Scientist: How does a small helical binder grip an exposed sheet where hydrophobic side chains lie among charged ones? It has to cover the greasy patch without stranding the charges around it. That is the problem posed by this ThiS family protein from Pseudomonadota.

The target sequence is: MIKVVLQGSLKAAAGGRSEFALEATNIRQLLDRLGEADPALLPVLERGVAVSIDGQLYRDAWYQAIPPDSEVFLFGKMAGG

The starting minibinder is: NKLTQEEIREIARTFARIVLRRYRKMGGKMTLEEILREAYPIMEDMFGEETAKEIMRLVLRLLSQ

Structure prediction before any mutation:
Amino acid sequence: MIKVVLQGSLKAAAGGRSEFALEATNIRQLLDRLGEADPALLPVLERGVAVSIDGQLYRDAWYQAIPPDSEVFLFGKMAGG
Amino acid sequence: NKLTQEEIREIARTFARIVLRRYRKMGGKMTLEEILREAYPIMEDMFGEETAKEIMRLVLRLLSQ
């Protein structure tokens, strides 16, 4: 189980819910499980996300492993003009 | 479309926490400036240039305390 803390547009899309507990071992699985847990997040997830794992930021790193007990933050890309 | 002022402050607090955690894990191998420089392109991609600069300004203020 990984605790993921949502920020910004993702937290807003989740109706203010910031914390999810998900069963995932890499970023791809994390995002899949998050979308299953709250489908309202899907449009933001599809637009793009950045993931912080213990202070290291990742973009498009689908197979990056997430160690147990990692501190995980997730940021959604803003809808840009 | 735009983040509220409270959301921007929350994101800045989170980024300050993220940067400090990485700084500690690096054990002196990277400066705070180097870590922030590494993170900034991702912040700009996620939030846009204007908002990323505002978040960075707040992060720098928090780290100087």

Colleague: All structures and binding changes here are computed predictions, not measurements. The binder's first helix lays T14, F15 and I18 across a patch formed by target L57, F73 and F75, while its basic residues meet target D54 and E71. The second helix reaches target R59 and the stretch from F75 to M78.

Scientist: Each step alters the best design so far, the parent. In the model, do N1W and I18F together tighten or loosen the complex?

Colleague: Binder N1 only grazes target M78, while I18 nestles against target S52, G55, F73 and F75. The predicted complex loosens greatly, so the parent stays. No reliable pose emerges. A rigid ring may not fit where isoleucine does, but the two substitutions cannot be separated.

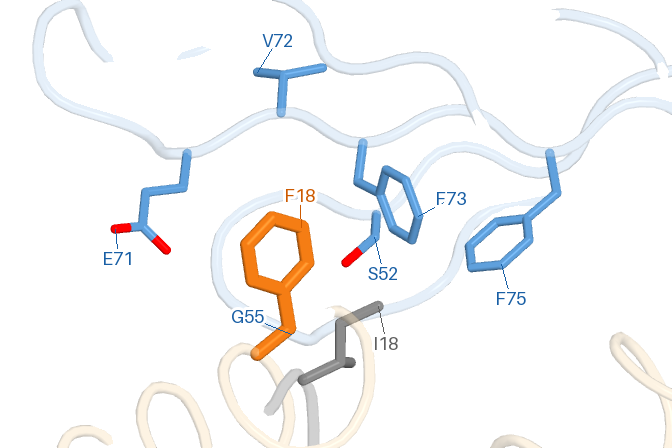
Binder I18F near target S52, G55, E71, V72, F73 and F75, with the old side chain gray, the new one orange and target residues blue. These views use one predicted model apiece and draw its polar contacts as dashes; the text goes by what most predictions agree on, which may be fewer bonds.

Scientist: Where does L3V belong: stronger binder, weaker binder or no change?

Colleague: L3, in the binder's opening loop, rests on target G8 and M78. The prediction is a weaker binder. Valine keeps M78 but loses G8, probably because it is too short to span both.

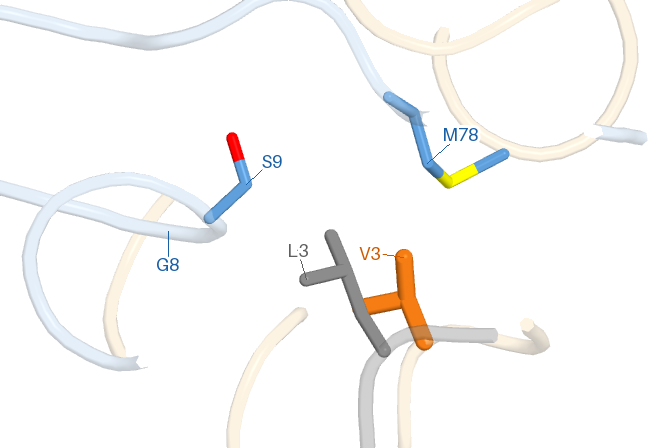
Binder L3V beside target G8, S9 and M78.

Scientist: Is binding lower or higher after R21K with D45E?

Colleague: Binder R21 forms salt bridges with target D54 and E71, and binder D45 with target R59 and K77. Predicted binding is higher, and both substitutions enter the parent. K21 keeps both bridges, while E45 gives up K77 and lies against R59, still paired with it. Either side chain may suit the spacing of its partners better.

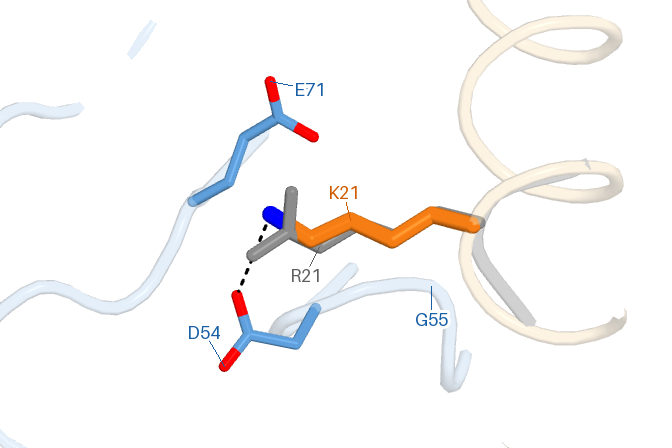
Binder R21K with target D54, G55 and E71.

Scientist: Does I42V with F47L reduce binding?

Colleague: On the binder's second helix, I42 touches target L57 and R59, and F47 touches target F75. Yes, predicted binding falls sharply. V42 keeps its partners, but L47 trades F75 for target M78, and binder F15 also loses F75. Disrupted aromatic packing is a plausible cause, though this step does not isolate it.

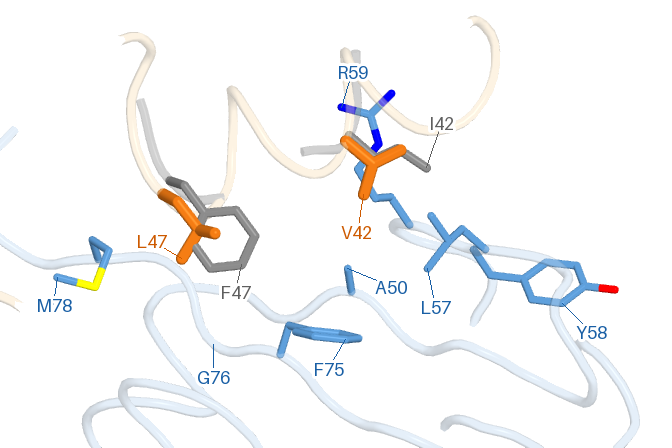
Binder I42V and F47L among target A50, L57, Y58, R59, F75, G76 and M78.

Scientist: If the parent acquires I11L and M46H, which way would binding move?

Colleague: Binder I11 skims target Q7, G8 and F75. Binder M46 lies against target V49, A50, G76 and K77, with a backbone hydrogen bond to M78. Binding is expected to move downward. Yet L11 settles onto Q7 and F75, and H46 adds hydrogen bonds to the backbone of F75 and K77. Those may not repay the cost of burying a polar ring, and binder F15 loses target L57.

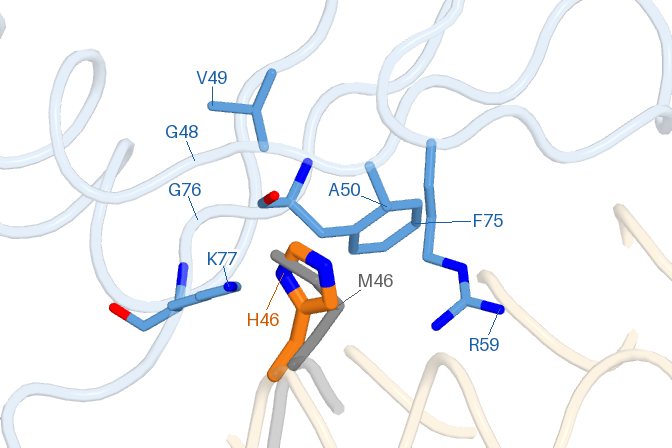
Binder M46H with target G48, V49, A50, R59, F75, G76 and K77.

Scientist: Do Y23H and K25R tighten or loosen the modelled complex?

Colleague: On the binder's first helix, Y23 has no lasting target contact and K25 just brushes target D54. The pair tightens the modelled complex and is carried forward. R25 now rests against D54, perhaps helped by arginine's reach. H23 stays off the target, but an indirect contribution remains possible.

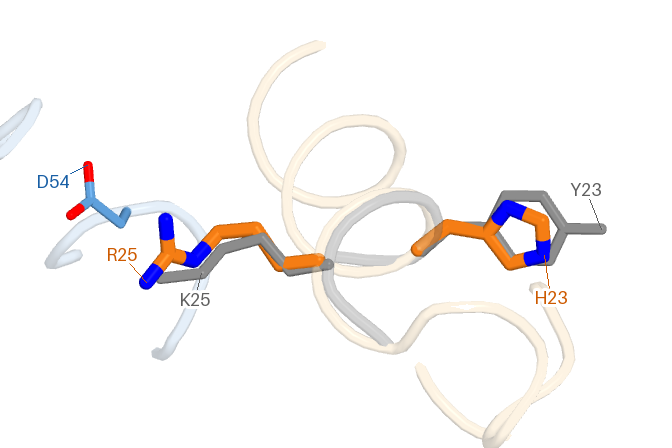
Binder K25R and Y23H, shown with target D54.

Scientist: How would you class R22M with E45G: stronger, weaker or unchanged?

Colleague: Binder R22 touches target G55 and hydrogen-bonds to Q56, while binder E45 pairs with target R59. The prediction is much weaker binding, with no dependable pose to inspect. Both polar side chains are gone and glycine tends to destabilize helices, any of which could contribute.

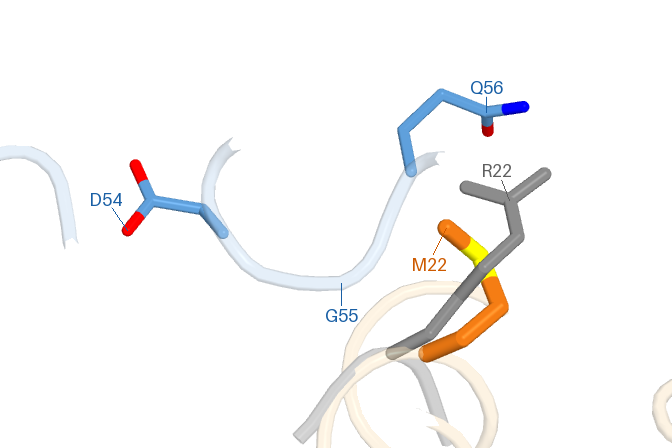
Binder R22M near target D54, G55 and Q56.

Scientist: Is binding lower or higher after F47W alone?

Colleague: Binder F47 sits against target F75. Predicted binding is far lower. Tryptophan keeps F75, reaches target M78 and hydrogen-bonds to the backbone of target G76, but binder L3 loses both G8 and M78. The larger ring may win its contacts by displacing that loop.

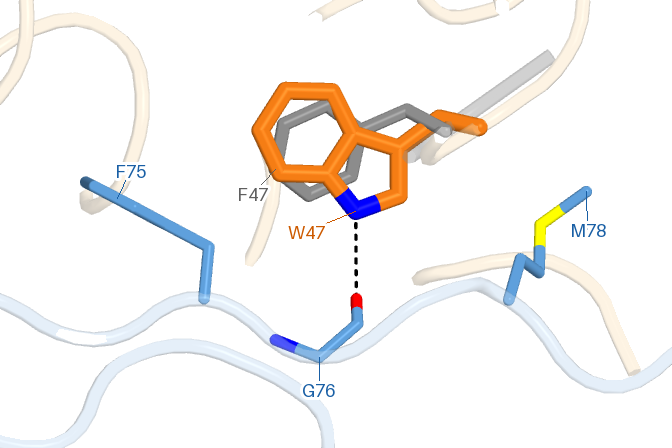
Binder F47W beside target F75, G76 and M78.

Scientist: Does the reversion E45D reduce binding?

Colleague: Binder E45 leans on target R59 and forms a salt bridge with it. No, predicted binding holds, and the parent keeps E45. Aspartate bridges both R59 and target K77, so either acid seems to serve. That points to R21K for the earlier gain, although the background has since changed.

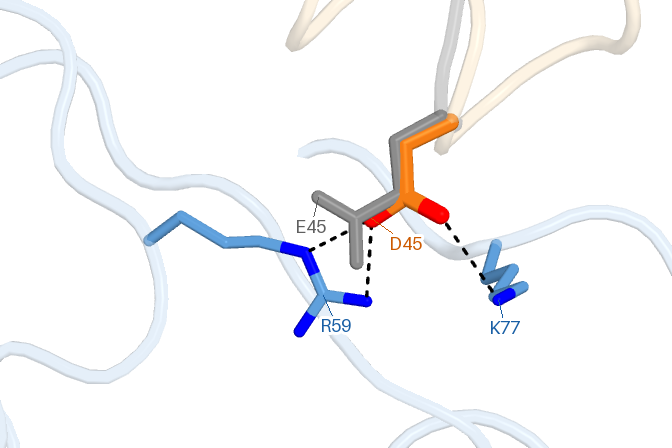
Binder E45D with target R59 and K77.

Scientist: Suppose the parent takes R25P. Where would binding go?

Colleague: Binder R25 lies against target D54. Steeply downward, the model predicts. Proline makes no steady contact, and packing is also lost between binder I18 and target S52, and between binder R17 and target E71. Lacking a backbone amide hydrogen, proline probably distorts the first helix.

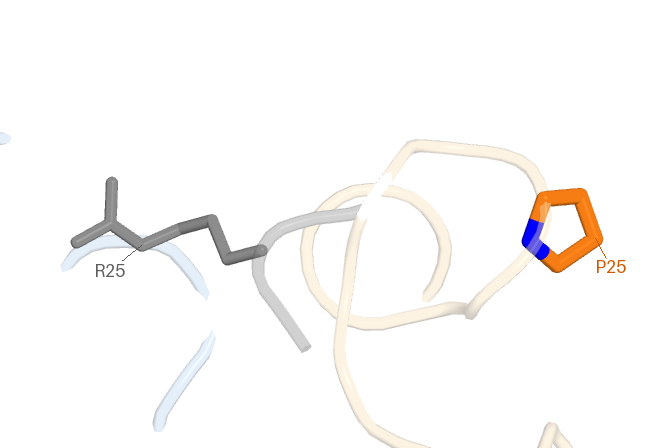
Binder R25P, with the old binder laid onto the new pose and no target residue close enough to draw.

Scientist: Does I42V with E45D tighten or loosen the complex?

Colleague: Binder I42 touches target L57 and R59, and binder E45 pairs with that same arginine. Neither; the modelled complex is about as tight, and the parent stays. V42 keeps both contacts, and D45 bridges target R59 and K77. Since valine is tolerated here, F47L becomes the likelier cause of the earlier large drop.

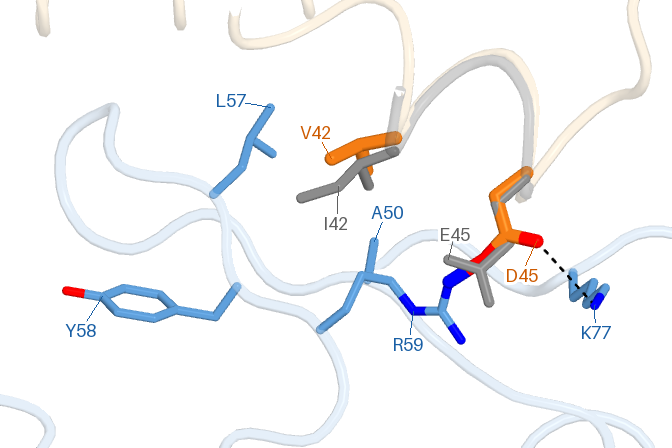
Binder I42V and E45D among target A50, L57, Y58, R59 and K77.

Scientist: Which bin takes E38S with I42M: stronger, weaker or no change?

Colleague: Binder E38 hardly reaches target Q56, and binder I42 covers target L57 and R59. Essentially no change is predicted, so neither is kept. S38 has no steady partner, while M42 adds target A50 and Y58. Binder E45 loses its packing against R59, which might offset that.

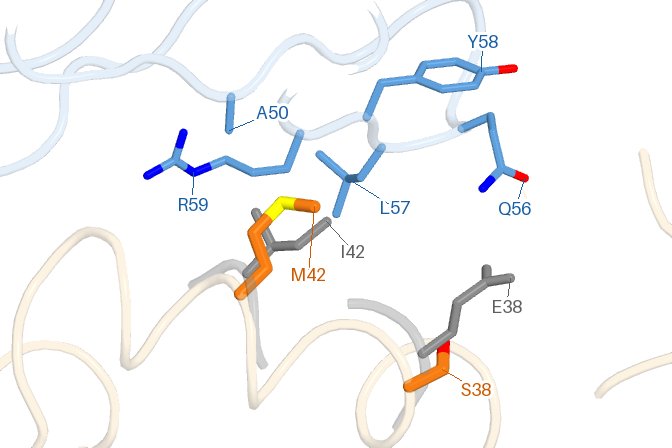
Binder I42M and E38S with target A50, Q56, L57, Y58 and R59.

Scientist: After R17H, is binding lower or higher?

Colleague: Binder R17 lies against target E71 and F73, forming a salt bridge with E71. Predicted binding is higher, and H17 joins the parent. Histidine touches both residues and replaces the bridge with a hydrogen bond. A compact polar ring may suit this boundary between an acid and an aromatic better than a long, flexible chain.

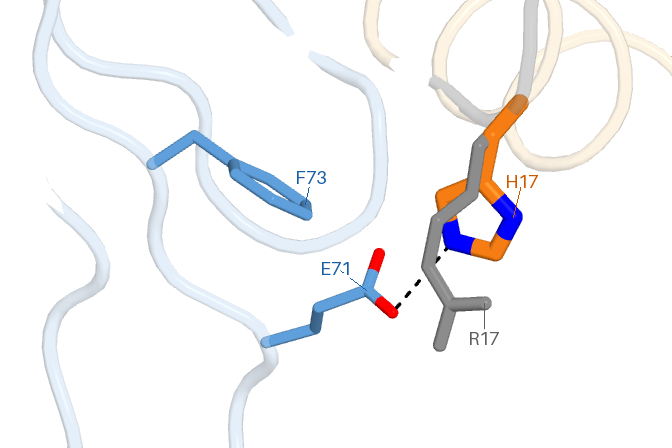
Binder R17H beside target E71 and F73.

Scientist: Does I42M on its own reduce binding?

Colleague: Binder I42 still rests on target L57 and R59. No, modelled binding holds, and isoleucine stays. Methionine again reaches target A50 and Y58 without benefit, suggesting that covering L57 and R59 is enough here.

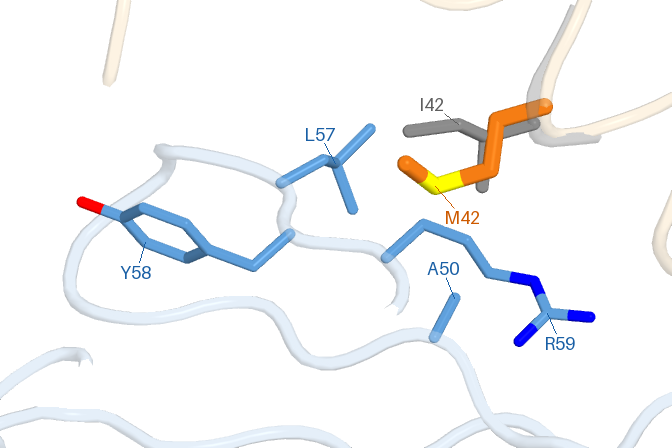
Binder I42M with target A50, L57, Y58 and R59.

Scientist: If the parent picks up H17L and R25K, which way does binding go?

Colleague: Binder H17 hydrogen-bonds to target E71 and touches F73, while binder R25 meets target D54. The predicted move is far downward. L17 has no stable contact, K25 only grazes D54, and binder I18 loses target S52. Leucine's side chain cannot hydrogen-bond to E71, a plausible cause, but the lysine may share the blame.

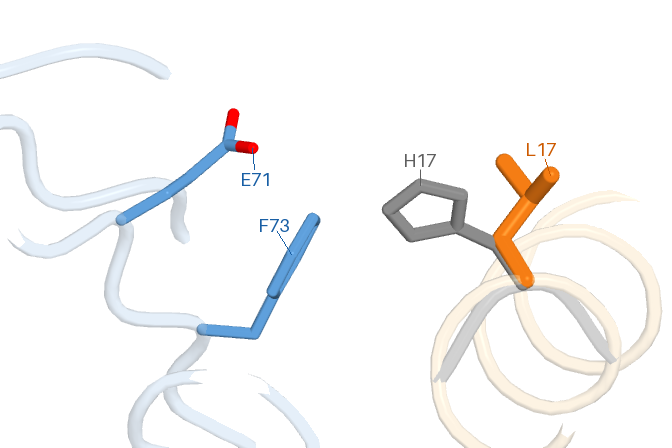
Binder H17L near target E71 and F73.

Scientist: Do E10N and K21M tighten or loosen the complex?

Colleague: Binder E10 forms a salt bridge with target K11, and binder K21 with target D54 and E71. They loosen the modelled complex. N10 merely brushes target Q7, and M21 touches both acids without balancing their charge. Lost charge pairing probably explains it, though neither position is isolated.

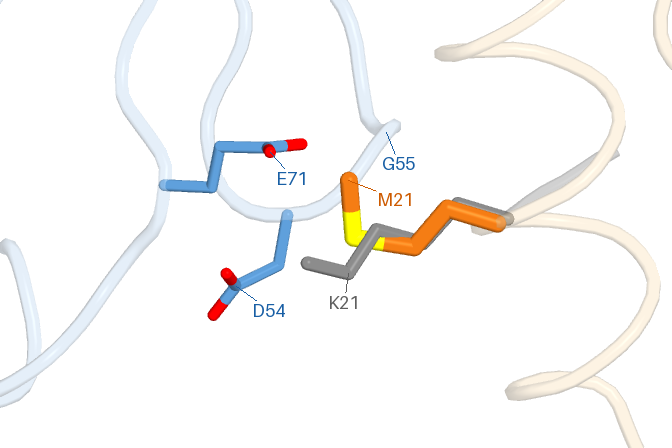
Binder K21M with target D54, G55 and E71.

Scientist: Which design comes out best overall?

Colleague: The one carrying R17H, R21K, Y23H, K25R and D45E. It is predicted to bind far better than the start, with a confidently modelled interface.

Its sequence is: NKLTQEEIREIARTFAHIVLKRHRRMGGKMTLEEILREAYPIMEEMFGEETAKEIMRLVLRLLSQ

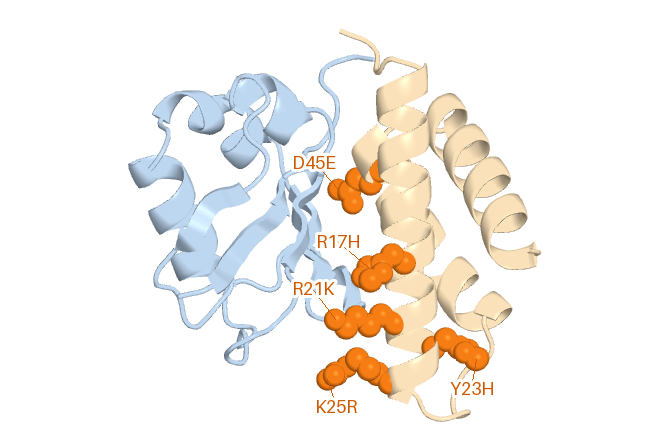
The whole final complex, with the target pale blue, the binder pale orange and side chains that differ from the start as orange spheres.

Scientist: So what does this target want from a binder?

Colleague: The predictions favor a closely fitted, mostly hydrophobic center. Binder T14, F15, I18 and F47 gather around target F75, with T14 also hydrogen-bonding to target Q7, while binder L3 and M46 hold the region around target M78. Size appears to matter: leucine beats valine at binder position 3, and phenylalanine beats tryptophan at 47. Position 42 is more forgiving, accepting isoleucine, valine or methionine.

Around that center, they favor complementary polar groups. Binder H17, K21 and R25 face the target's acidic D54 and E71, binder R22 hydrogen-bonds to target Q56, binder E10 pairs with target K11, and either acid at binder position 45 meets target R59. The designs that fare poorly strip out those polar partners, put proline or glycine into the helices, or reshape the side chains at 3, 18, 46 or 47, though several of those lessons rest on paired substitutions. Extra contacts alone do not ensure better predicted binding, especially when a neighboring residue loses its own.